# Editing a minibinder against the Sis1 J domain

The target was the J domain of the protein Sis1 from Saccharomyces cerevisiae.

Target sequence: ETKLYDLLGVSPSANEQELKKGYRKAALKYHPDKPTGDTEKFKEISEAFEILNDPQKREIYDQYGLE

Starting minibinder sequence: SRRRRIFREILEALAEIVESEDSKGLSPEEIIRKLFRAARRRAGDFSDEEVDSVIRRLRGLLEFSVEQFREDDGGESSEELIEEFVDEMMEGFQ

This is the structural model for those sequences.
Amino acid sequence: ETKLYDLLGVSPSANEQELKKGYRKAALKYHPDKPTGDTEKFKEISEAFEILNDPQKREIYDQYGLE
Amino acid sequence: SRRRRIFREILEALAEIVESEDSKGLSPEEIIRKLFRAARRRAGDFSDEEVDSVIRRLRGLLEFSVEQFREDDGGESSEELIEEFVDEMMEGFQ
Repeated sequence: ETKLYDLLGVSPSANEQELKKGYRKAALKYHPDKPTGDTEKFKEISEAFEILNDPQKREIYDQYGLE
Repeated sequence: SRRRRIFREILEALAEIVESEDSKGLSPEEIIRKLFRAARRRAGDFSDEEVDSVIRRLRGLLEFSVEQFREDDGGESSEELIEEFVDEMMEGFQ
């Protein structure tokens, strides 16, 4: 399962720096303050980063997926 | 362009504030309060209204930018981040 990695536009093998850069690019692209923004997409991206940027949550996600 | 320049000047002022020792521990609101005057010093050819309206409209983006400047992972300079932010802002307003 790679849904959260896909939301950030990064590989499932991404290191911490790659995760942070992916998050920044995705968050900027969809930020609600921009005319081209998307509040729902921005929320999904933020939630994905919250999980993947925490080593314990990331391990659980890698093992069990979103369930 | 004039829009690109004002975005850049505001972001440069923001980075300067965030990098200063005086800003450590300041709330985003306090930082944004400092931002208006700092941006005006850098870009005196813009009116108060022009600067204020951009800061108000882009408050959330600017708060996000503060977080990114503060999460220094050693990978990118403030100048590189500013250009990335300006590019993304300009694209979103096309």

All structures and binding outcomes here were predicted by computer, not measured.

## 1. K24E/I31V/S65V/G75E

K24E/I31V/S65V/G75E improved predicted binding over the starting design, and this candidate became the parent. In a binder loop, G75 had made no lasting contact, whereas E75 hydrogen-bonded to target Q17. V65 in helix 3 newly grazed target L28, while binder positions 24 and 31 stayed off the interface. Either new contact may have helped, but the edits were not separated.

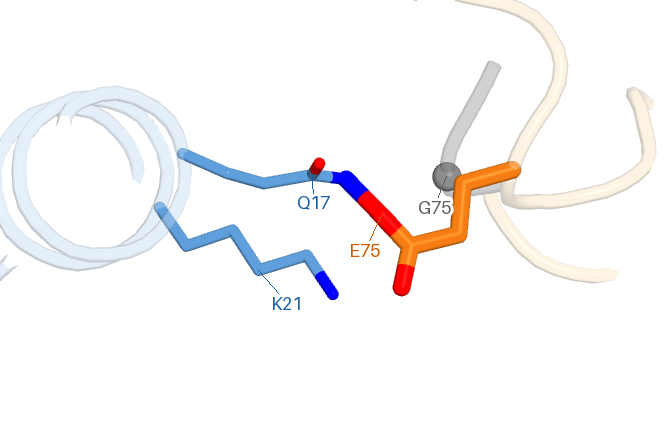
G75E near target Q17 and K21, with the old side chain in gray, the new one in orange and target residues in blue. The close-ups each come from a single predicted structure, whose polar contacts are dashed; the description keeps to bonds found in a majority of the models.

## 2. E84Q

E84Q left predicted binding essentially unchanged, so the parent was kept. In binder helix 4, a salt bridge to target R24 became a hydrogen bond to the same arginine. A neutral polar partner apparently served about as well as an acidic one here.

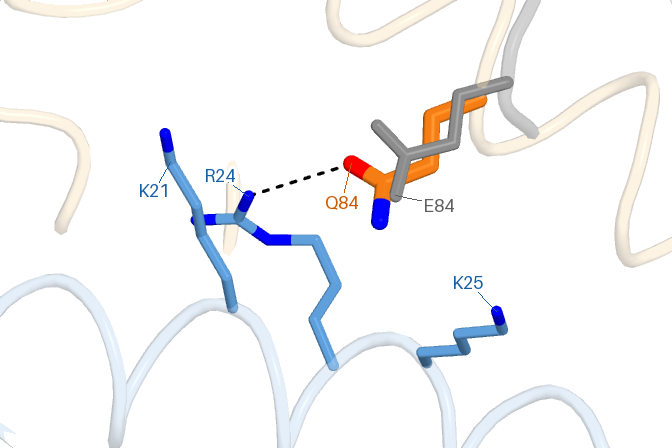
E84Q beside target K21, R24 and K25.

## 3. L61S/F85W

L61S/F85W was predicted to destabilize the complex severely and was dropped. L61 in helix 3 had nestled against target L28, H31 and K34, with backbone hydrogen bonds to H31 and D33; the small, polar serine only skimmed these residues. In helix 4, W85 kept the contact F85 had made with target L28 but lost the one with R24. Poorer nonpolar packing was a likely cause, though either edit could have dominated.

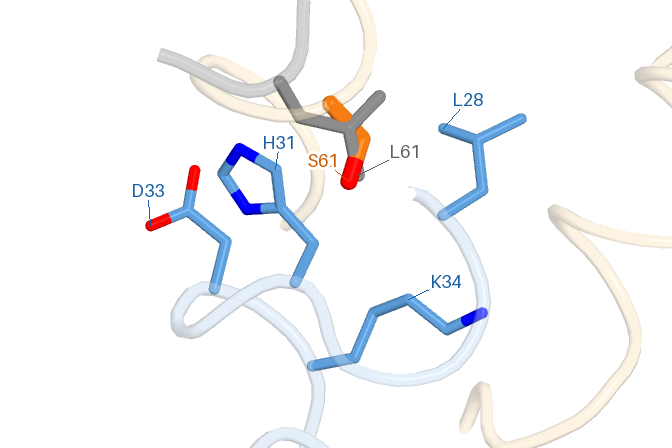
L61S with target L28, H31, D33 and K34.

## 4. E75G/E91D

With E75G/E91D, the modelled interaction stayed about the same, and the parent was retained. Glycine gave up the hydrogen bond to target Q17, suggesting that this bond alone did not explain the gain in candidate 1. D91, like E91, held target K34 through a backbone hydrogen bond.

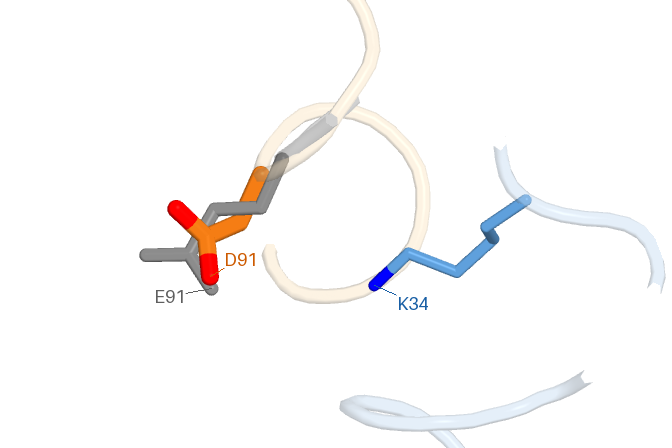
E91D next to target K34.

## 5. R59A/L61M

R59A/L61M slightly improved the modelled interface and was carried forward. A59, like the arginine before it, only brushed target D33. M61 retained the leucine's packing with target L28, H31 and K34 and extended it to D33, while binder L58 eased away from that residue. Flexible, unbranched methionine may have fitted this surface better, although its effect was not separated from that of R59A.

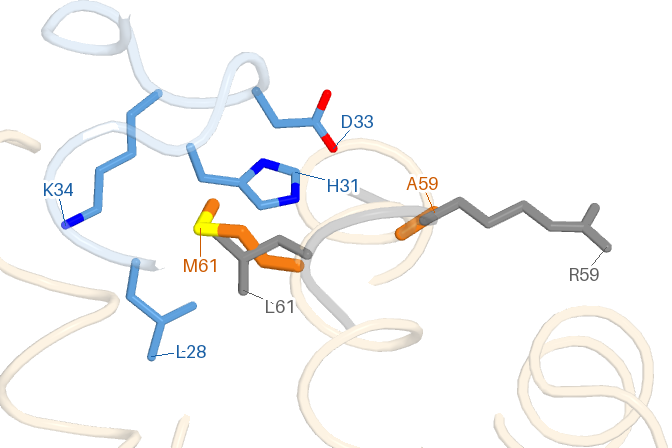
L61M and R59A with target L28, H31, D33 and K34.

## 6. E91D

E91D alone made no appreciable difference to predicted binding and was not adopted. The backbone hydrogen bond between this loop position and target K34 persisted, consistent with a contact that depended little on the length of the acidic side chain.

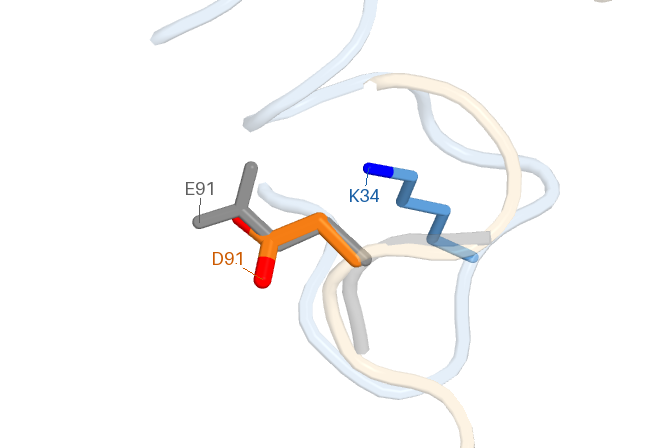
E91D and the neighbouring target residue K34.

## 7. A59R/G60S

The modelled interaction got weaker with A59R/G60S, and the parent stayed. Position 59 still made only glancing contact with target D33, S60 kept the glycine's backbone hydrogen bond to it, and binder L58 settled against it again. These contacts did not explain the decline. A side chain at position 60 may have been awkward so close to the target loop, or the restored arginine may have been unfavourable.

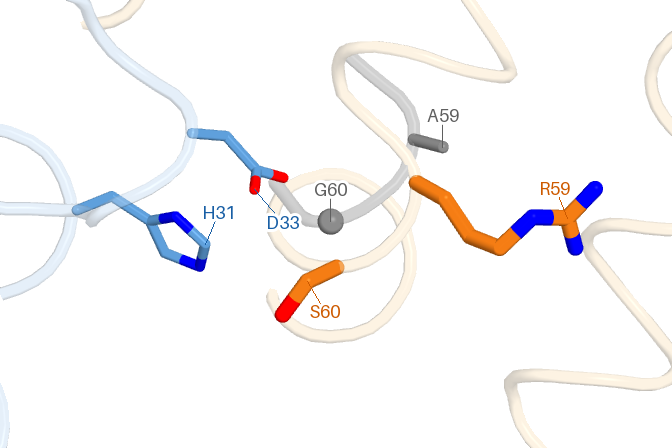
G60S and A59R near target H31 and D33.

## 8. R57G/Q68S/G92Q/F93E

R57G/Q68S/G92Q/F93E sharply reduced predicted binding and was discarded. The binder could not be placed reliably, leaving only the old contacts to interpret. F93 had rested against target K34 and P35, and Q68 against R24, while binder R57 and G92 had lightly touched the loop around target P35. Exchanging an aromatic ring for a charge could have removed important packing, and glycine could have loosened helix 3.

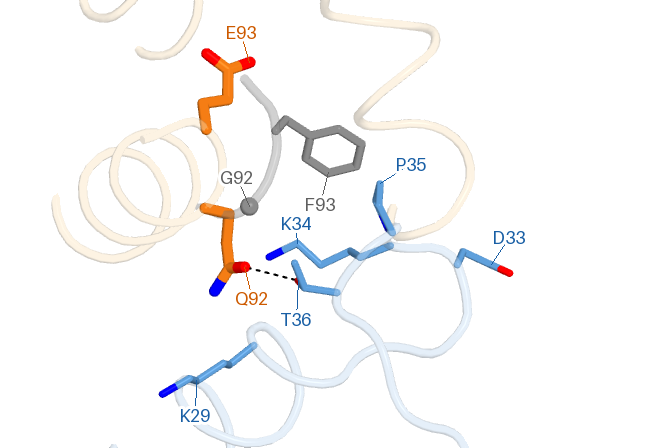
G92Q and F93E with target K29, D33, K34, P35 and T36.

## 9. M61L/F93Y

The M61L/F93Y candidate was expected to be a much weaker binder and was set aside. No dependable bound arrangement emerged. In the parent, M61 had lain against target L28, H31, D33 and K34, and F93 against K34 and P35. Because earlier parents had accommodated leucine at position 61, suspicion fell more on the tyrosine, though this pair could not settle the matter.

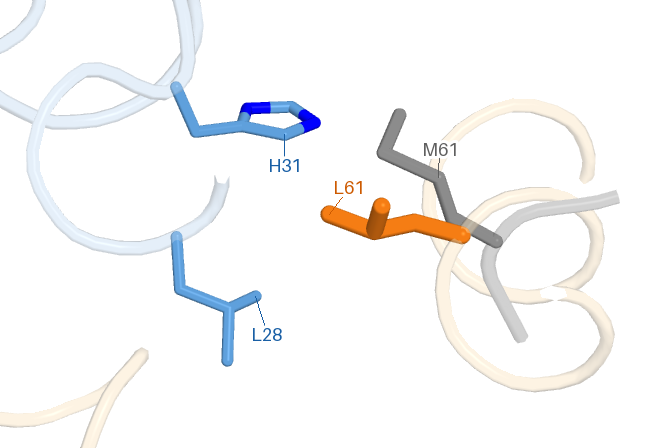
M61L near target L28 and H31, with the old binder laid onto the new pose.

## 10. G60K/F64V

The modelled interface deteriorated greatly with G60K/F64V, so neither edit was kept. K60 lost the backbone hydrogen bond to target D33. V64 still reached target Y23, R24, A27 and L28, but binder M61 lost its packing with L28, and F85 with R24. Valine offers less surface than phenylalanine and suits helices less well, while lysine adds bulk where there had been none; either could have unseated helix 3.

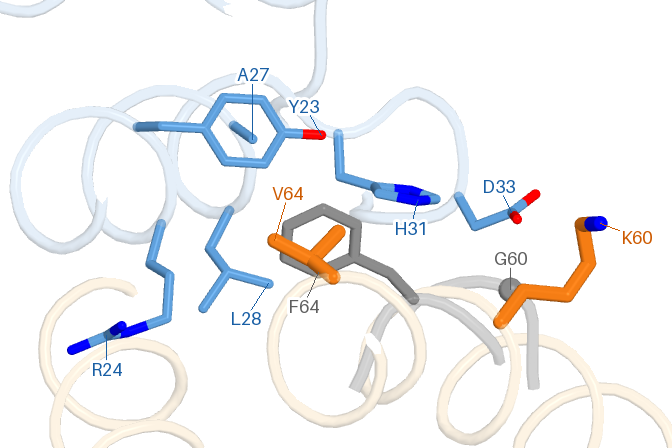
F64V and G60K with target Y23, R24, A27, L28, H31 and D33.

## 11. S27A/M61P/E75G/G92V

S27A/M61P/E75G/G92V was predicted to destabilize the complex heavily and was rejected. The binder's position on the target became uncertain. Of the replaced residues, M61 had been central, E75 had leaned on target Q17, G92 had been marginal and S27 had made no lasting contact. Proline was the likeliest culprit, since it lacks a backbone NH and tends to break helices, but it was not tested alone.

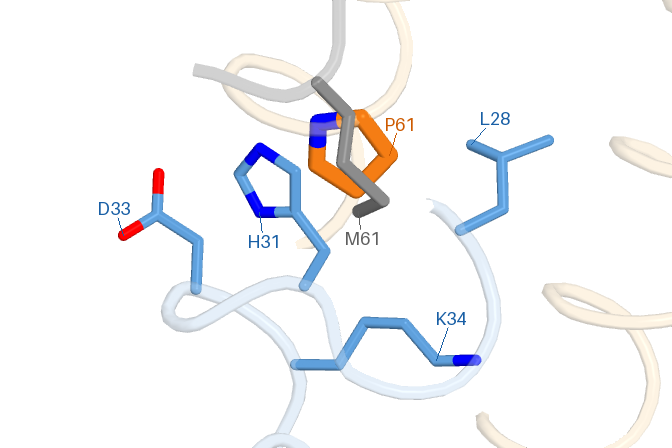
M61P alongside target L28, H31, D33 and K34.

## 12. M61Q/D73E/E76T/M89D

Predicted binding fell steeply with M61Q/D73E/E76T/M89D, and the parent stood. No trustworthy pose was found. Both methionines had covered target L28, while E76 had formed salt bridges with target K21 and R24, and D73 with K20. Placing polar groups against a leucine while removing an acid from a basic patch plausibly harmed both kinds of interaction.

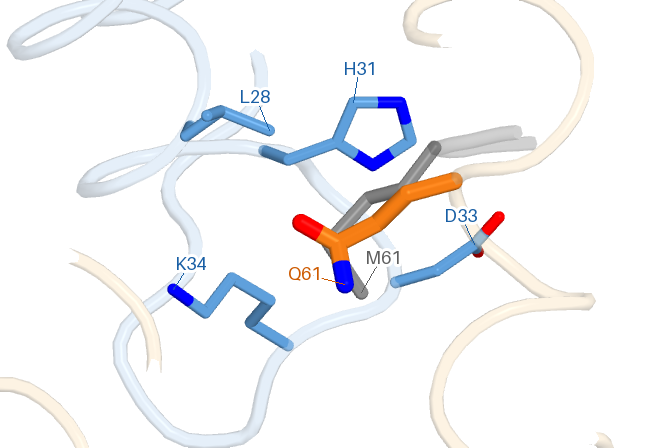
M61Q with target L28, H31, D33 and K34.

## 13. F93Y

F93Y alone made the modelled interaction far weaker and was not retained. The phenylalanine had sat against target K34 and P35; with tyrosine, the binder had no reliable placement. The only chemical difference was a hydroxyl, which may have lacked room or a hydrogen-bond partner. This edit was enough to account for the outcome of candidate 9.

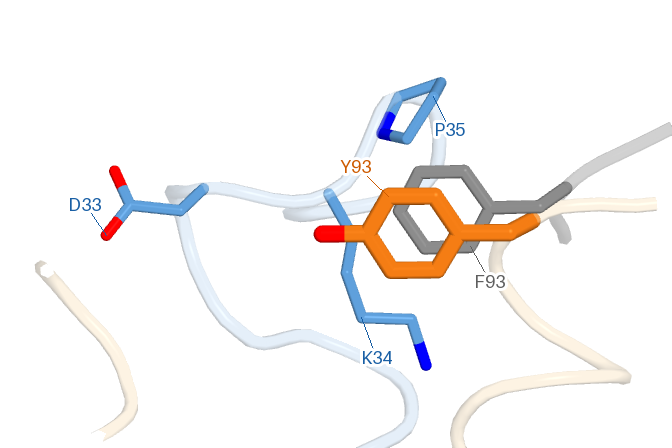
F93Y near target D33, K34 and P35.

## 14. L58T

L58T was predicted to stabilize the complex, and this candidate became the parent. Leucine and threonine alike only grazed target D33, so the contacts did not explain the gain. A smaller, more polar residue may have subtly changed how helix 3 sat beside the target loop.

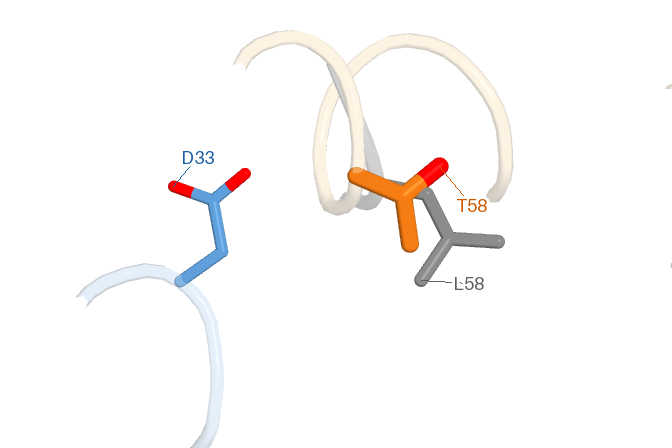
L58T beside target D33.

## 15. R57K/D73Y/F85E/E91D

R57K/D73Y/F85E/E91D greatly reduced predicted binding and was dropped. F85 had lain across target R24 and L28, whereas E85 formed only a salt bridge with R24, and binder M89 also lost L28. Y73 gained packing and a hydrogen bond with target R24, while positions 57 and 91 kept their contacts. The new interactions apparently could not replace the nonpolar cover over L28, although the lost salt bridge from binder E76 to target K21 may also have mattered.

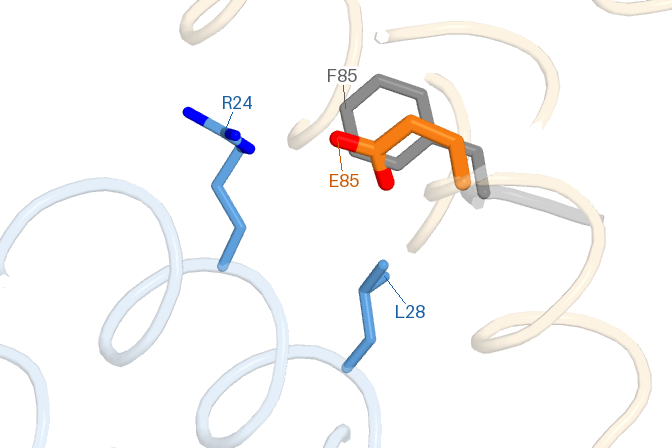
F85E with target R24 and L28.

## 16. D72N

Predicted binding was effectively unchanged by D72N, so the parent remained. Neither residue at this loop position engaged the target steadily. Nearby, binder E75 gained a salt bridge with target K20 but also approached the like-charged E16, effects that may have offset each other.

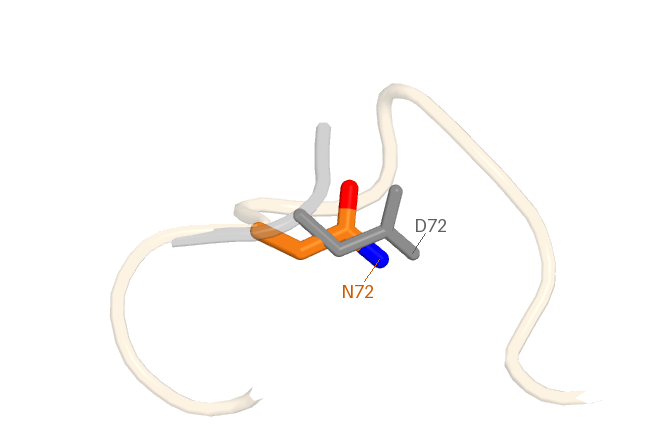
D72N, with no target residue close enough to be drawn.

## 17. G60H/E75V/E84W/E88Y

G60H/E75V/E84W/E88Y was expected to give a weaker binder and was not carried forward. W84 traded the salt bridge with target R24 for packing along R24, K25 and L28. Y88 stayed against target K25 and L28 and hydrogen-bonded to the K25 backbone, but lost the bond to K34. H60 hydrogen-bonded to target D33, and V75 made no lasting contact.

The pose shifted, bringing binder R3 to the target loop while M61 lost its packing with L28, and F64 with R24. The added contacts seemed to come at the expense of the central ones.

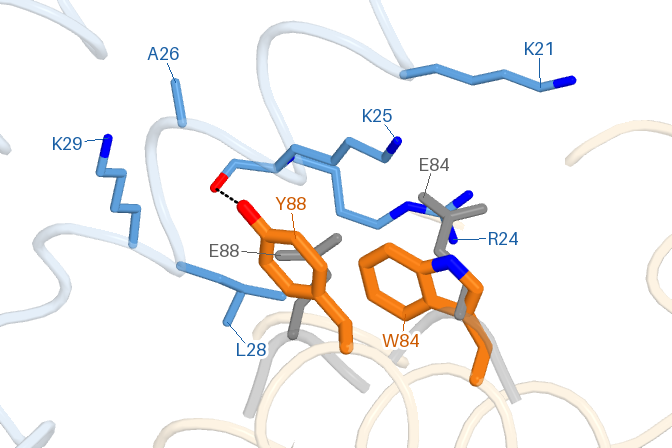
E88Y and E84W with target K21, R24, K25, A26, L28 and K29.

## 18. D73A/E91D

D73A/E91D left the modelled interaction about as strong as before, and the parent was kept. Alanine lost a faint contact with target Q17, and D91 preserved the backbone hydrogen bond to K34. Binder E75 again approached target K20 and E16. The acid at position 73 appeared dispensable.

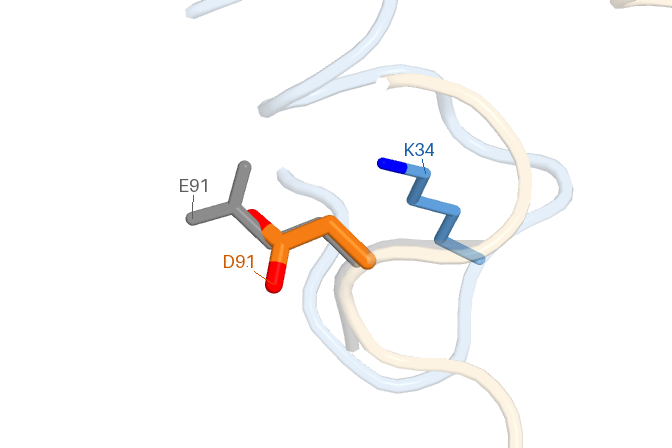
E91D shown with target K34.

## The final design and what the predictions favor

The best design was candidate 14, carrying K24E/I31V/L58T/R59A/L61M/S65V/G75E. Its predicted binding was greatly improved over the start, and its interface was modelled with moderate confidence.

Final sequence: SRRRRIFREILEALAEIVESEDSEGLSPEEVIRKLFRAARRRAGDFSDEEVDSVIRRTAGMLEFVVEQFREDDGEESSEELIEEFVDEMMEGFQ

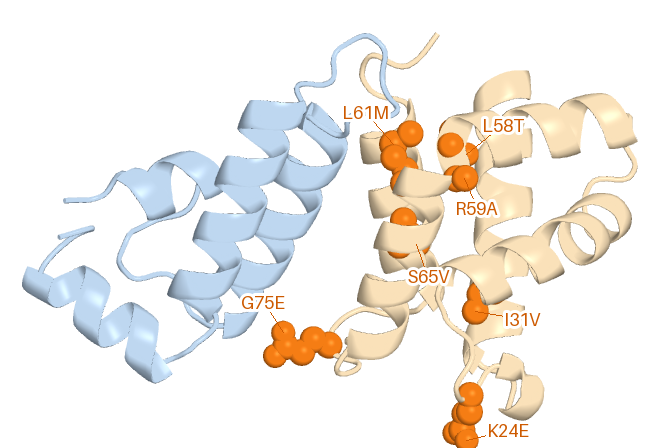
The whole final complex, with the target in pale blue, the binder in pale orange and side chains that differ from the start as orange spheres.

The predictions favored a nonpolar centre around target L28, built from binder M61, F64, F85 and M89, with F64 also covering target Y23, R24 and A27. Candidates that made these positions polar or much smaller fared far worse, although always with other edits present.

Along the target loop from H31 to P35, the favored binder had glycine at 60, methionine or leucine at 61 and phenylalanine at 93. Single edits gave the clearest evidence: threonine was preferred to leucine at 58, and even tyrosine could not replace F93.

Around this centre, binder E76 and E84 met the basic target residues K21 and R24, Q68 lay against R24, and E88 and E91 made backbone hydrogen bonds with K34. Parts of this rim were forgiving, accepting glutamine at 84, aspartate at 91 and loss of charge at 72, 73 or 75. Overall, the predictions favored keeping the rim polar and the centre hydrophobic, while avoiding proline in helix 3, side chains at 60 and bulky additions that displace the central packing.